User: Which surface of the target does this nanobody cover? The target is an HTH deoR-type domain-containing protein from Leptotrichia.

Target: MKNLNYDFIKNLNNRESTIKAEIKKRKILEVQIQKIMEFFETNDELTRSELEKLLNIKESRARDLLRYLVKNDMLQKIGATRNIRYIKTVGKNQSQKPSEK

Starting binder: QVQLVESGGGLVRTGGSLRLSCAASGSLSILNNMKWYRQAPGLQREWIATIVGEDLTVYASSVEGRFTGSRENEETVYLYLNNLEPEDTAVYYCEVRDERTGRSYWGQGTQVTVSS

The two are predicted to dock like this:
Amino acid sequence: MKNLNYDFIKNLNNRESTIKAEIKKRKILEVQIQKIMEFFETNDELTRSELEKLLNIKESRARDLLRYLVKNDMLQKIGATRNIRYIKTVGKNQSQKPSEK
Amino acid sequence: QVQLVESGGGLVRTGGSLRLSCAASGSLSILNNMKWYRQAPGLQREWIATIVGEDLTVYASSVEGRFTGSRENEETVYLYLNNLEPEDTAVYYCEVRDERTGRSYWGQGTQVTVSS
């Protein structure tokens, strides 16, 4: 049986506020990822500069979002330092090596 | 502690379809992404899809157009496998990461076998 008192009610409200913030963050991320996937319908590769323009975001936000997408396997980073770009992740269940570039 | 259970695997012929399920139990964050991976014998585990929220699933290029992910609720997702080919033979796993701790949880896997 739960005991409803001031501290319990206060903690419940804090949890609800935290959940609402996480839902909003998730929704923003969903929209951003959807726009990125739409970009890939007509493009094979994405650069950080193109992402900045696509989402109207600053360099640091674009860098963090790309890092998140690579960490979560949705994109793969290819190219060297001056030619870094991103592609949609391809399954590698077959024993084939990616092209060098 | 979180447990994930995959189900729905089996033996099908080329061109066939299956529906896989992943059910989470425990007190894991209900807002985590749920991901699908597969691993064929002798190969590295490969990411297939991430179910981001209610309306978005992101796919690896190798399965896009043939596989469809969906979320039933915060604890259960599906992966519909269509037009299956022998190369899709693998153990399929679901994974969820607790974004607060960074810890990942994996299921035991469900075998999918596609015969010619």
């Amino acid at each position: 049986m739960k005991n409803l008192n001031y501290d319990f009610i206060k903690n419940l409200n804090n949890r609800e506020s935290t959940i609402k913030a996480e839902i909003k963050k998730r929704k923003i991320l969903e929209v951003q990822i959807q726009k990125i996937m739409e970009f890939f319908e007509t493009n094979d590769e994405l650069t950080r500069s193109e992402l900045e323009k696509l989402l109207n975001i600053k360099e640091s936000r674009a860098r963090d979002l790309l890092r998140y997408l690579v960490k979560n396997d949705m994109l793969q980073k290819i190219g060297a330092t001056r030619n870094i770009r991103y592609i949609k992740t391809v399954g590698k269940n077959q024993s084939q090596k990616p092209s060098e570039k | 502690q979180v447990q994930l259970v995959e189900s729905g695997g089996g033996l099908v012929r080329t061109g066939g379809s299956l529906r896989l399920s992943c059910a989470a139990s425990g007190s894991l964050s209900i807002l985590n992404n749920m991901k699908w991976y597969r691993q064929a014998p002798g190969l590295q585990r490969e990411w297939i899809a991430t179910i981001v929220g209610e309306d978005l699933t992101v796919y690896a290029s190798s399965v896009e157009g043939r596989f469809t992910g969906s979320r039933e609720n915060e604890e259960t997702v599906y992966l519909y496998l269509n037009n299956l080919e022998p190369e899709d033979t693998a153990v399929y796993y679901c994974e969820v990461r607790d974004e607060r701790t960074g810890r990942s949880y994996w299921g035991q896997g469900t075998q999918v076998t596609v015969s010619s």

Reply: It covers a helical face and the loops beside it. CDR1 and CDR2 lie along the target helix bearing Glu22, Arg26, Glu30, Ile33 and Met37, and reach Tyr68 and Met74. The framework meets target Asp73, Met74 and the stretch from Lys88 to Asn93. Numbering is sequential along each chain, with no antibody scheme. Every structure and binding effect described here is computed, not measured.

User: Binder Lys35 grazes target Asn72, Thr50 grazes target Asn72 and Met74, and Val52 target Arg26 and Glu30. Is binding better with p.Lys35Thr, p.Thr50Leu and p.Val52Trp?

Reply: No, it is predicted to be about the same, so the starting design remains the parent sequence, the one each variant is built on. The binder sits differently, with Trp52 against target Tyr68, Asn72 and Met74, Leu50 against Met74, and Thr35 just reaching target Val90. The new packing may only offset what the shift costs.

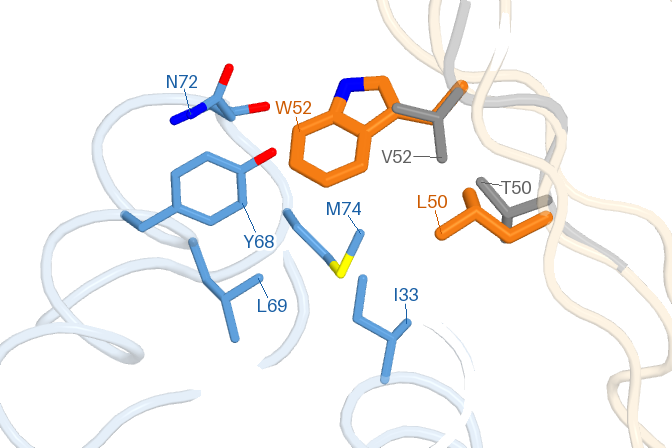
Swaps p.Val52Trp and p.Thr50Leu near target Tyr68, Asn72 and Met74, with the old binder laid onto the new pose, old side chains gray, new ones orange and target residues blue. In every panel, a dashed line is a polar contact in that particular model; the text goes by what most predictions agree on, which may be fewer bonds.

User: Binder Leu31 rests on target Glu22 and Ile23, its backbone hydrogen-bonded to Arg26. Binder Asn32 and Lys35 brush target Arg26 and Asn72, respectively. Say what p.Leu31Glu, p.Asn32Trp and p.Lys35His do to the interaction.

Reply: They loosen it greatly in the prediction, leaving no reliable pose. A glutamate beside target Glu22 could be repelled, but the three effects cannot be separated.

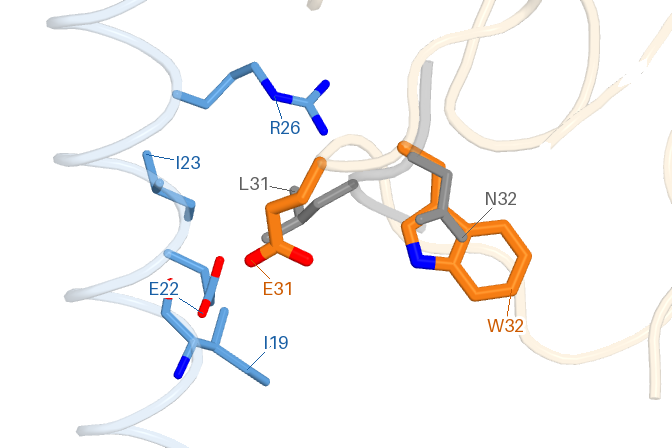
Swaps p.Leu31Glu and p.Asn32Trp, laid onto the earlier pose near target Glu22, Ile23 and Arg26.

User: Do p.Leu31Phe and p.Asn32Ser, at those same CDR1 sites, plus p.Gly53Glu, where CDR2 skims target Glu30, strengthen or weaken the complex?

Reply: They are predicted to weaken it severely, and the binder cannot be placed with confidence. Charge repulsion from target Glu30 is one possible contributor.

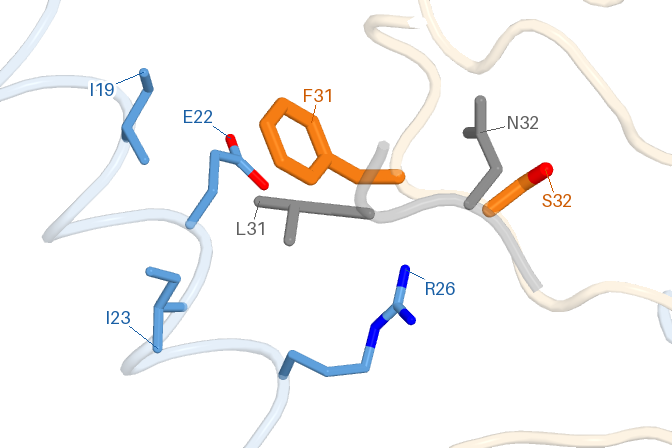
Swaps p.Leu31Phe and p.Asn32Ser, laid onto the earlier pose near target Glu22, Ile23 and Arg26.

User: Binder Asn33 hydrogen-bonds to target Arg26 and Tyr68, while binder Asn32 and Glu54 lightly touch target Arg26 and Glu30, respectively. Is the variant with p.Asn32Thr, p.Asn33Lys and p.Glu54Asp going to bind worse?

Reply: Yes, far worse by prediction, with no dependable pose. Lysine may bring a positive charge too near target Arg26, though it is not tried alone.

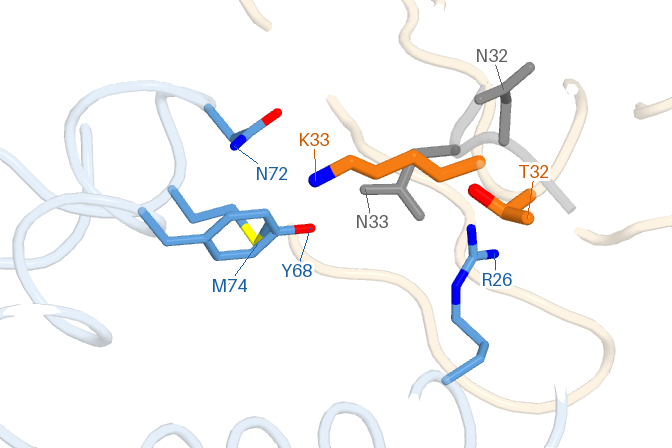
Swaps p.Asn33Lys and p.Asn32Thr, laid onto the earlier pose near target Arg26 and Tyr68.

User: In CDR2, Val52 only just reaches target Arg26 and Glu30. Does p.Val52Thr help or hurt?

Reply: It hurts predicted binding. Threonine keeps only a faint contact with target Glu30. Since it has nearly valine's shape, the likely cost is a hydroxyl where a nonpolar methyl fits better.

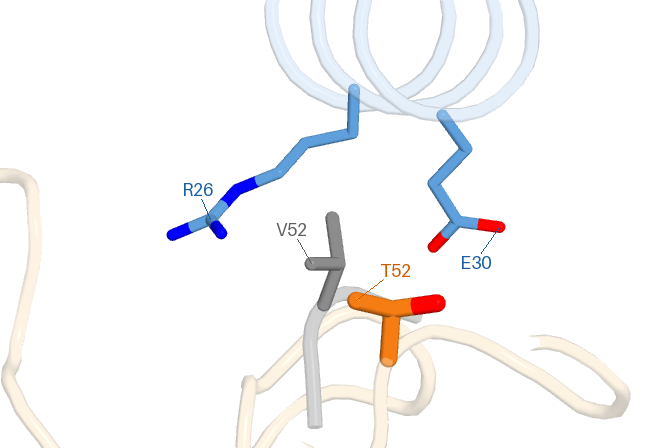
Swap p.Val52Thr beside target Arg26 and Glu30.

User: Binder Val52 and Gly53 both graze target Glu30, and binder Tyr59 grazes target Lys88 and Thr89. Is binding better with p.Val52Leu, p.Gly53Asp and p.Tyr59Lys?

Reply: No, it is computed to be much worse, and no trustworthy pose emerges. Aspartate near target Glu30 and lysine near target Lys88 would each pair like charges, which may contribute.

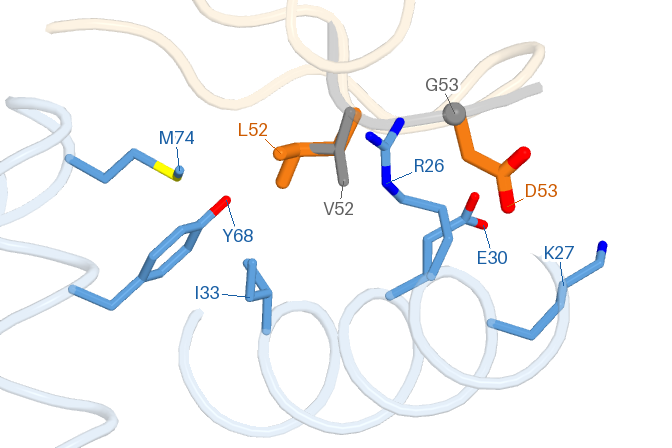
Swaps p.Val52Leu and p.Gly53Asp, laid onto the earlier pose near target Arg26, Glu30 and Ile33.

User: Say what p.Asn33Phe does to the interaction, given that this CDR1 asparagine hydrogen-bonds to target Arg26 and Tyr68.

Reply: It tightens the modelled interaction, and this variant becomes the parent sequence. The ring nestles against target Leu29, Tyr68, Asn72 and Met74, and covering this largely nonpolar patch probably outweighs the lost hydrogen bonds. Binder Ile30 also gains packing against target Glu22 and Ile23, and binder Asp55 a backbone hydrogen bond to target Glu30, while framework Glu46 leaves target Gly91.

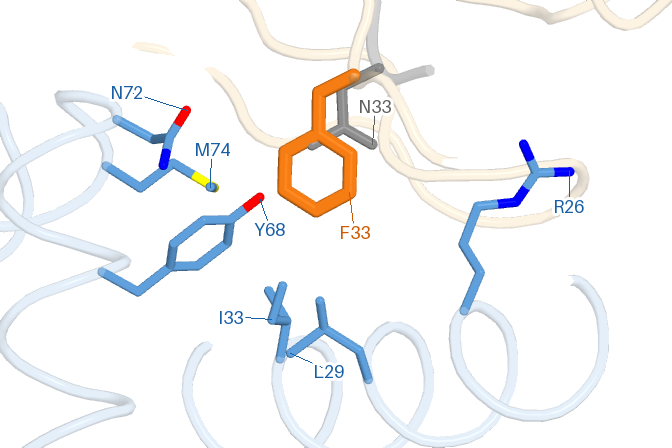
Swap p.Asn33Phe among target Leu29, Tyr68, Asn72 and Met74.

User: With binder Phe33 on that patch, Ile30 lies against target Ile19, Glu22 and Ile23, and binder Val58 against target Met37 and Met74. Do p.Ile30Val, p.Phe33Asn and p.Val58Phe strengthen or weaken the complex?

Reply: They weaken it sharply in the prediction, and the pose becomes uncertain. Giving up the ring at 33 probably costs packing, and either other swap could add to the loss.

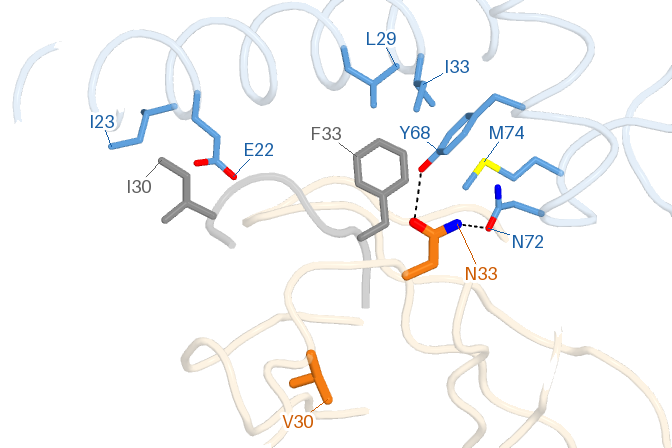
Swaps p.Phe33Asn and p.Ile30Val with target Glu22, Ile23, Leu29 and Tyr68.

User: Besides binder Phe33 on its patch, Val52 now presses on target Glu30 and Ile33, and CDR3 Glu99 forms a salt bridge with target Lys71. Is the variant with p.Phe33Asn, p.Val52Ile and p.Glu99Asp going to bind worse?

Reply: Yes, it is expected to bind far worse. Asn33 hydrogen-bonds to target Tyr68 and Ile52 meets target Ile33 and Met74, but the shorter Asp99 loses the salt bridge. Binder Ile30 also comes off target Glu22 and Ile23, so several losses probably add up.

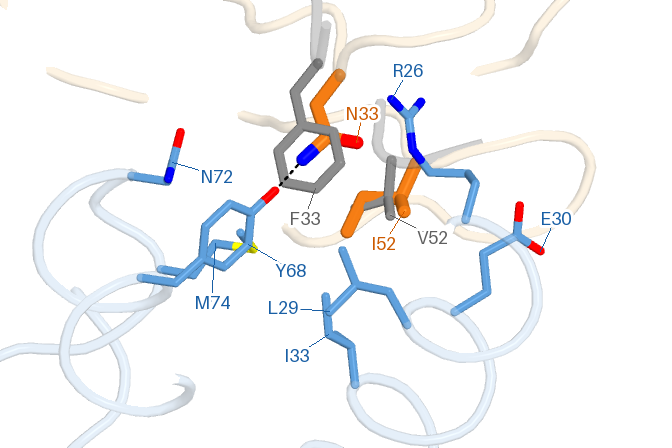
Swaps p.Phe33Asn and p.Val52Ile with target Glu30, Ile33, Tyr68 and Met74.

User: Binder Phe33 covers the patch around target Tyr68, and binder Met34 has no steady contact. In CDR2, Asp55 pairs with target Lys27 and bonds through its backbone to the like-charged target Glu30. Do p.Phe33Val, p.Met34Tyr and p.Asp55Ser help or hurt?

Reply: They help predicted binding, and all three enter the parent sequence. Ser55 keeps the backbone bond and adds another hydrogen bond to target Glu30. Val33 only brushes target Tyr68 and Asn72, and Tyr34 makes no lasting contact. Binder Lys35 and Gln44 gain contacts with target Asn72 and Gln96, respectively. Trading repulsion for a hydrogen bond is a plausible reason, but no single swap can take the credit.

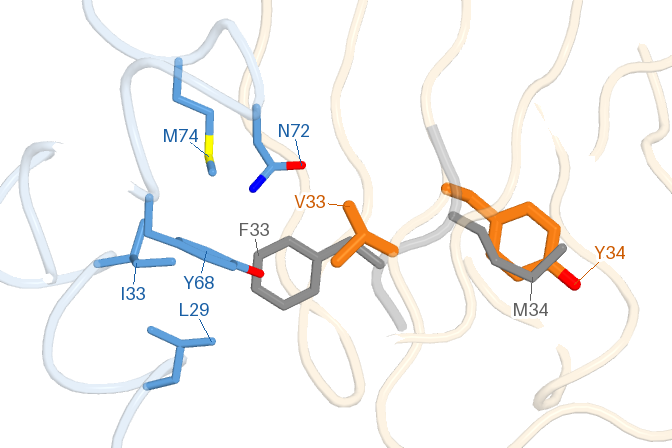
Swaps p.Phe33Val and p.Met34Tyr with target Leu29, Tyr68, Asn72 and Met74.

User: In CDR2, Thr50 hydrogen-bonds to the backbone of target Asn72 and touches Met74, Val52 sits on target Ile33, and Gly53 skims target Arg26 and Glu30. Is binding better with p.Thr50Val, p.Val52Leu and p.Gly53Tyr?

Reply: No, the prediction is far worse. Val50 still meets target Met74, Leu52 covers target Glu30 and Ile33, and Tyr53 reaches target Ile23 and Arg26. However, threonine's hydrogen bond is gone and binder Ile30 loses target Ile23, perhaps displaced by the tyrosine.

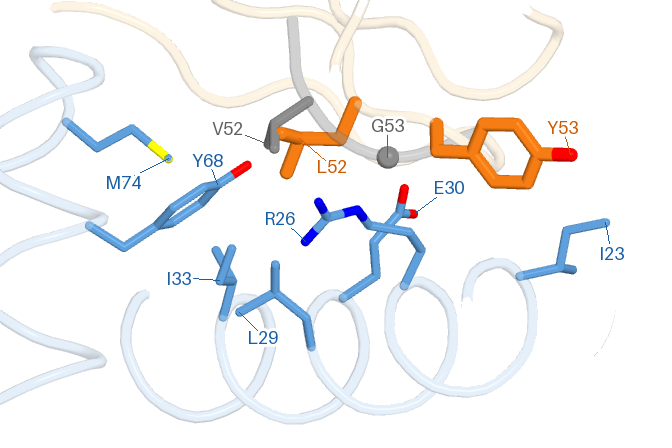
Swaps p.Val52Leu and p.Gly53Tyr with target Ile23, Arg26, Glu30 and Ile33.

User: CDR1 Leu31 now lies along target Glu22, Lys25 and Arg26. Say what p.Leu31Arg does to the interaction.

Reply: Nothing notable; the predicted interaction holds, and leucine stays. Arginine forms a salt bridge with target Glu22 but approaches the positive Lys25, while binder Arg100 loses its own bridge to Glu22. These changes seem to cancel.

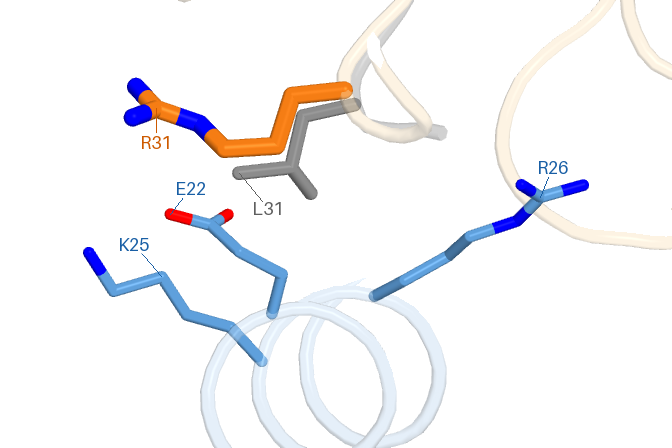
Swap p.Leu31Arg beside target Glu22, Lys25 and Arg26.

User: Binder Gly53 makes only glancing contact with target Arg26 and Glu30. Does p.Gly53Trp alone strengthen or weaken the complex?

Reply: It greatly weakens the modelled complex. Tryptophan lies against target Ile23 and Arg26, but binder Glu54 loses its backbone hydrogen bond to target Glu30, and contacts shift farther away too. Glycine's small size or backbone freedom probably lets CDR2 settle against the helix.

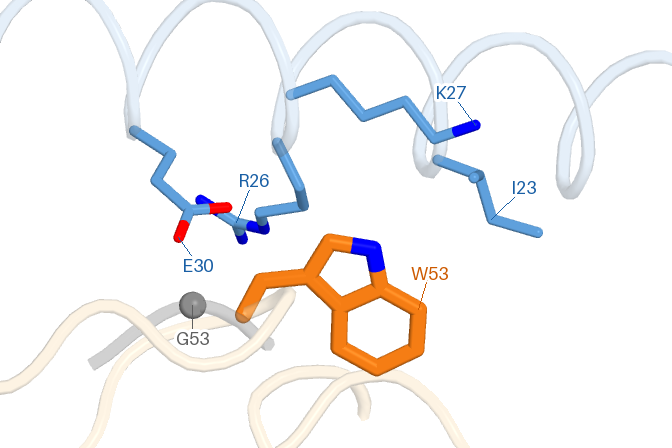
Swap p.Gly53Trp beside target Ile23, Arg26, Lys27 and Glu30.

User: Binder Val33 brushes target Tyr68 and Asn72, Val58 rests on target Met37 and Met74, and Arg100 pairs with target Glu22. Is the variant with p.Val33Gln, p.Val58Trp and p.Arg100Tyr going to bind worse?

Reply: Yes, much worse, as computed. Gln33 hydrogen-bonds to target Tyr68, Trp58 spreads over a patch including target Ile33, Ile36, Met37 and Met74, and Tyr100 meets target Thr18. The lost salt bridge or tryptophan's bulk may matter, but the contacts do not clearly explain so large a drop.

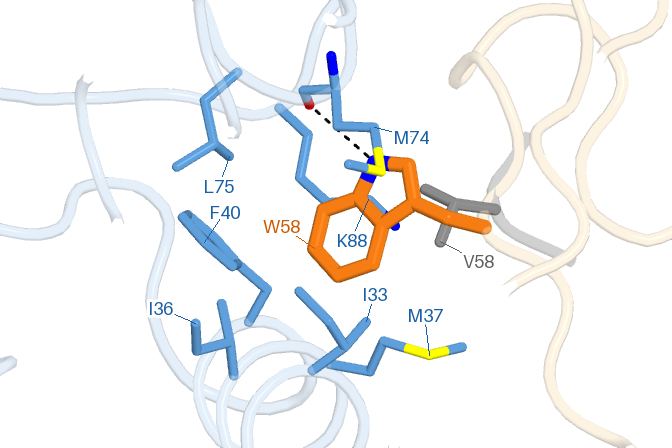
Swap p.Val58Trp among target Ile33, Ile36, Met37, Met74 and Leu75.

User: CDR3 Arg97 hydrogen-bonds to target Asn72 and lies near the positive target Lys71. Does p.Arg97Gln help or hurt?

Reply: Neither, by prediction, so arginine stays. Glutamine scarcely reaches either residue, and relief from repulsion probably balances the lost hydrogen bond.

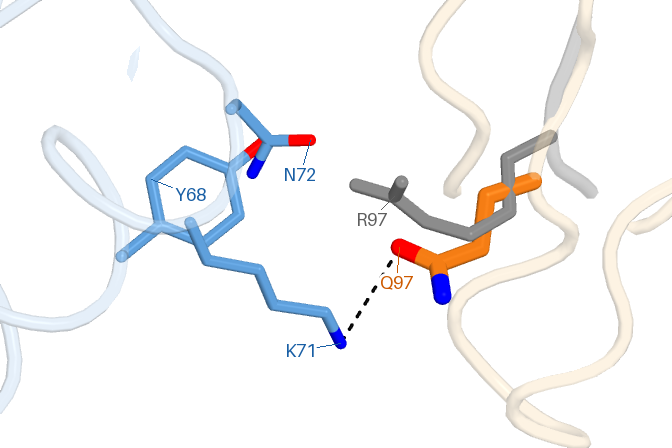
Swap p.Arg97Gln beside target Tyr68, Lys71 and Asn72.

User: Binder Val52 sits against target Ile33. Is binding better with p.Val52Met?

Reply: No, it is predicted to be worse, even though methionine reaches target Leu29, Ile33, Tyr68 and Met74. Confining a long, flexible side chain may carry a cost, as may framework Arg38 nearing target Lys92, but the contacts leave the cause unclear.

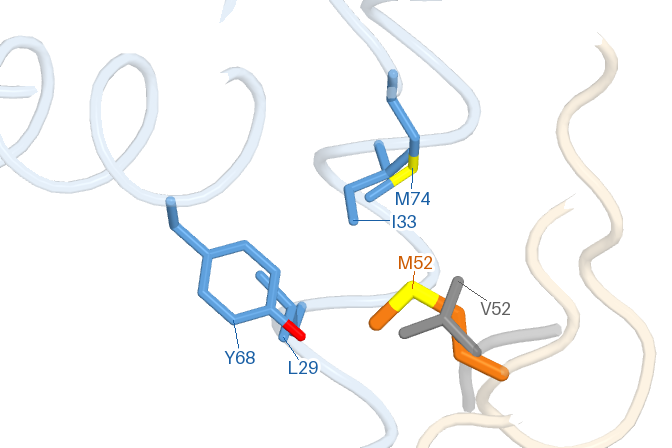
Swap p.Val52Met among target Leu29, Ile33, Tyr68 and Met74.

User: Binder Ser55 hydrogen-bonds to target Glu30 through both backbone and side chain. Say what p.Ser55Lys does to the interaction.

Reply: Nothing notable; the computed interaction holds, and serine stays. Lysine keeps only the backbone bond and forms no salt bridge, which suggests that serine's hydroxyl is dispensable.

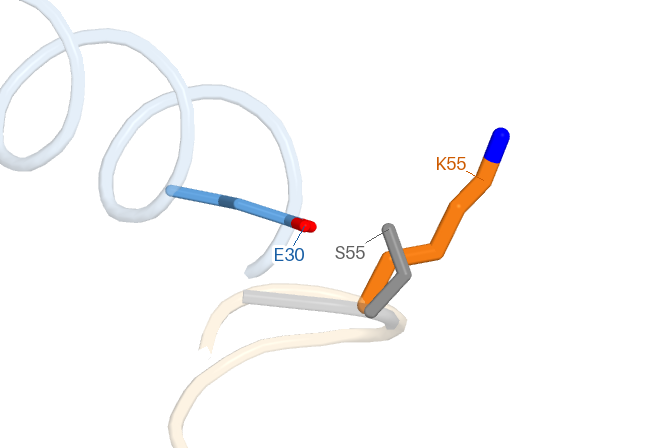
Swap p.Ser55Lys beside target Glu30.

User: Binder Lys35 now leans on target Asn72 and forms a salt bridge with Asp73. Does p.Lys35Met strengthen or weaken the complex?

Reply: It is predicted to weaken it by a wide margin. Methionine finds no stable contact, and the binder changes pose. It is similar in size but uncharged, so the salt bridge likely anchors this arrangement. The earlier variant with threonine here also moves, without penalty, but it has two other swaps and its parent sequence lacks the bridge.

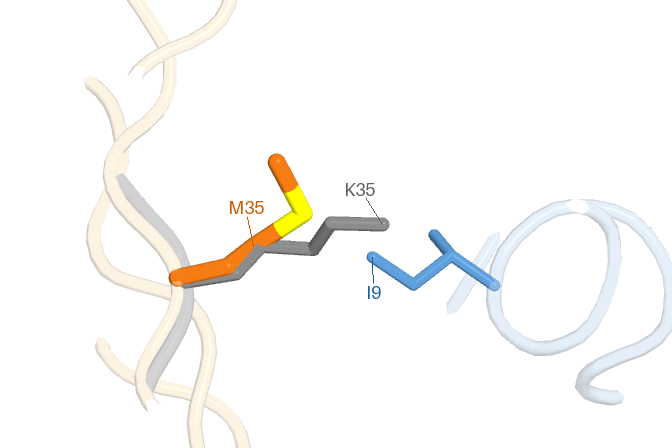
Swap p.Lys35Met with target Ile9, the old binder laid onto the new pose.

User: CDR2 Val58 contacts target Met37 and Met74. Is the p.Val58Ile variant going to bind worse?

Reply: No, it is expected to bind about equally, and valine stays. Isoleucine keeps both methionines and adds target Ile33, so the site appears to accept an extra carbon without rewarding it.

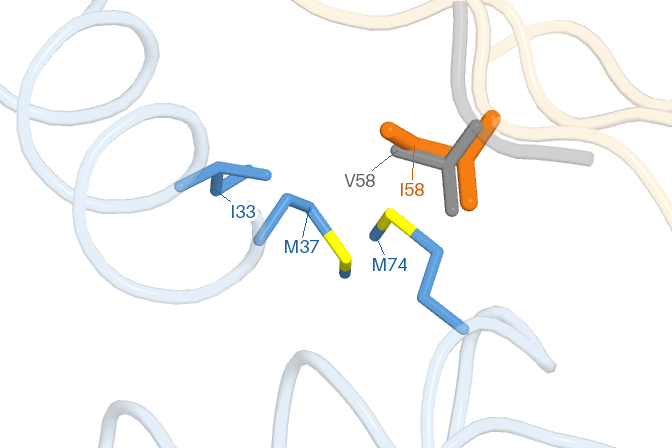
Swap p.Val58Ile among target Ile33, Met37 and Met74.

User: Which design comes out best, and what does this target want from a binder?

Reply: The best carries p.Asn33Val, p.Met34Tyr and p.Asp55Ser relative to the start. It is predicted to bind far better than the starting design, with a confidently modelled interface.

Final binder: QVQLVESGGGLVRTGGSLRLSCAASGSLSILNVYKWYRQAPGLQREWIATIVGESLTVYASSVEGRFTGSRENEETVYLYLNNLEPEDTAVYYCEVRDERTGRSYWGQGTQVTVSS

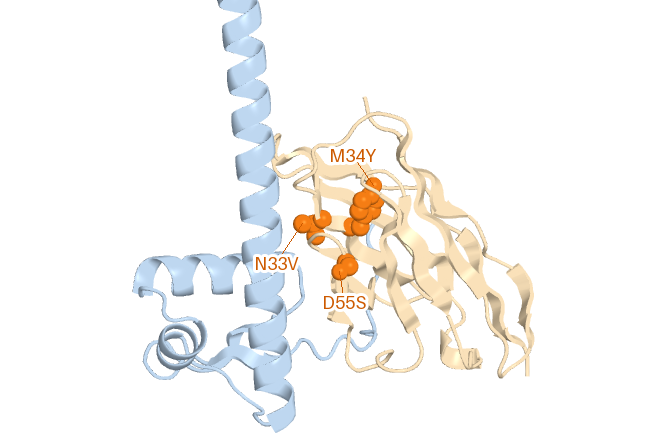
The whole final complex, with the target pale blue, the binder pale orange and the side chains that differ from the start as orange spheres.

The predictions favor a compact CDR2 held against target Glu30 by backbone hydrogen bonds from binder positions 54 to 56. That means glycine at 53 and a nonacidic residue at 55, where serine and lysine do about equally well. Modest nonpolar side chains cover target Ile33, Met37 and Met74: binder Val52, Leu56, and valine or isoleucine at 58.

In CDR1, Ile30 and Leu31 lie on the helix around target Arg26, though arginine is tolerated at 31. Binder position 33 appears to prefer a nonpolar residue: phenylalanine helps alone, and valine serves alongside Tyr34 and Ser55. Binder Lys35 supplies a positive charge for target Asp73, supported by framework Tyr37 and Trp47. In CDR3, Glu99 and Arg100 add polar links to target Tyr68 and Glu22.

The predictions argue against replacing binder Gly53, removing the charge at 35, or putting threonine or methionine at 52. Aromatic residues at 58 are also suspect, though they appear only with other swaps. On this surface, a larger side chain often touches more of the target without improving predicted binding.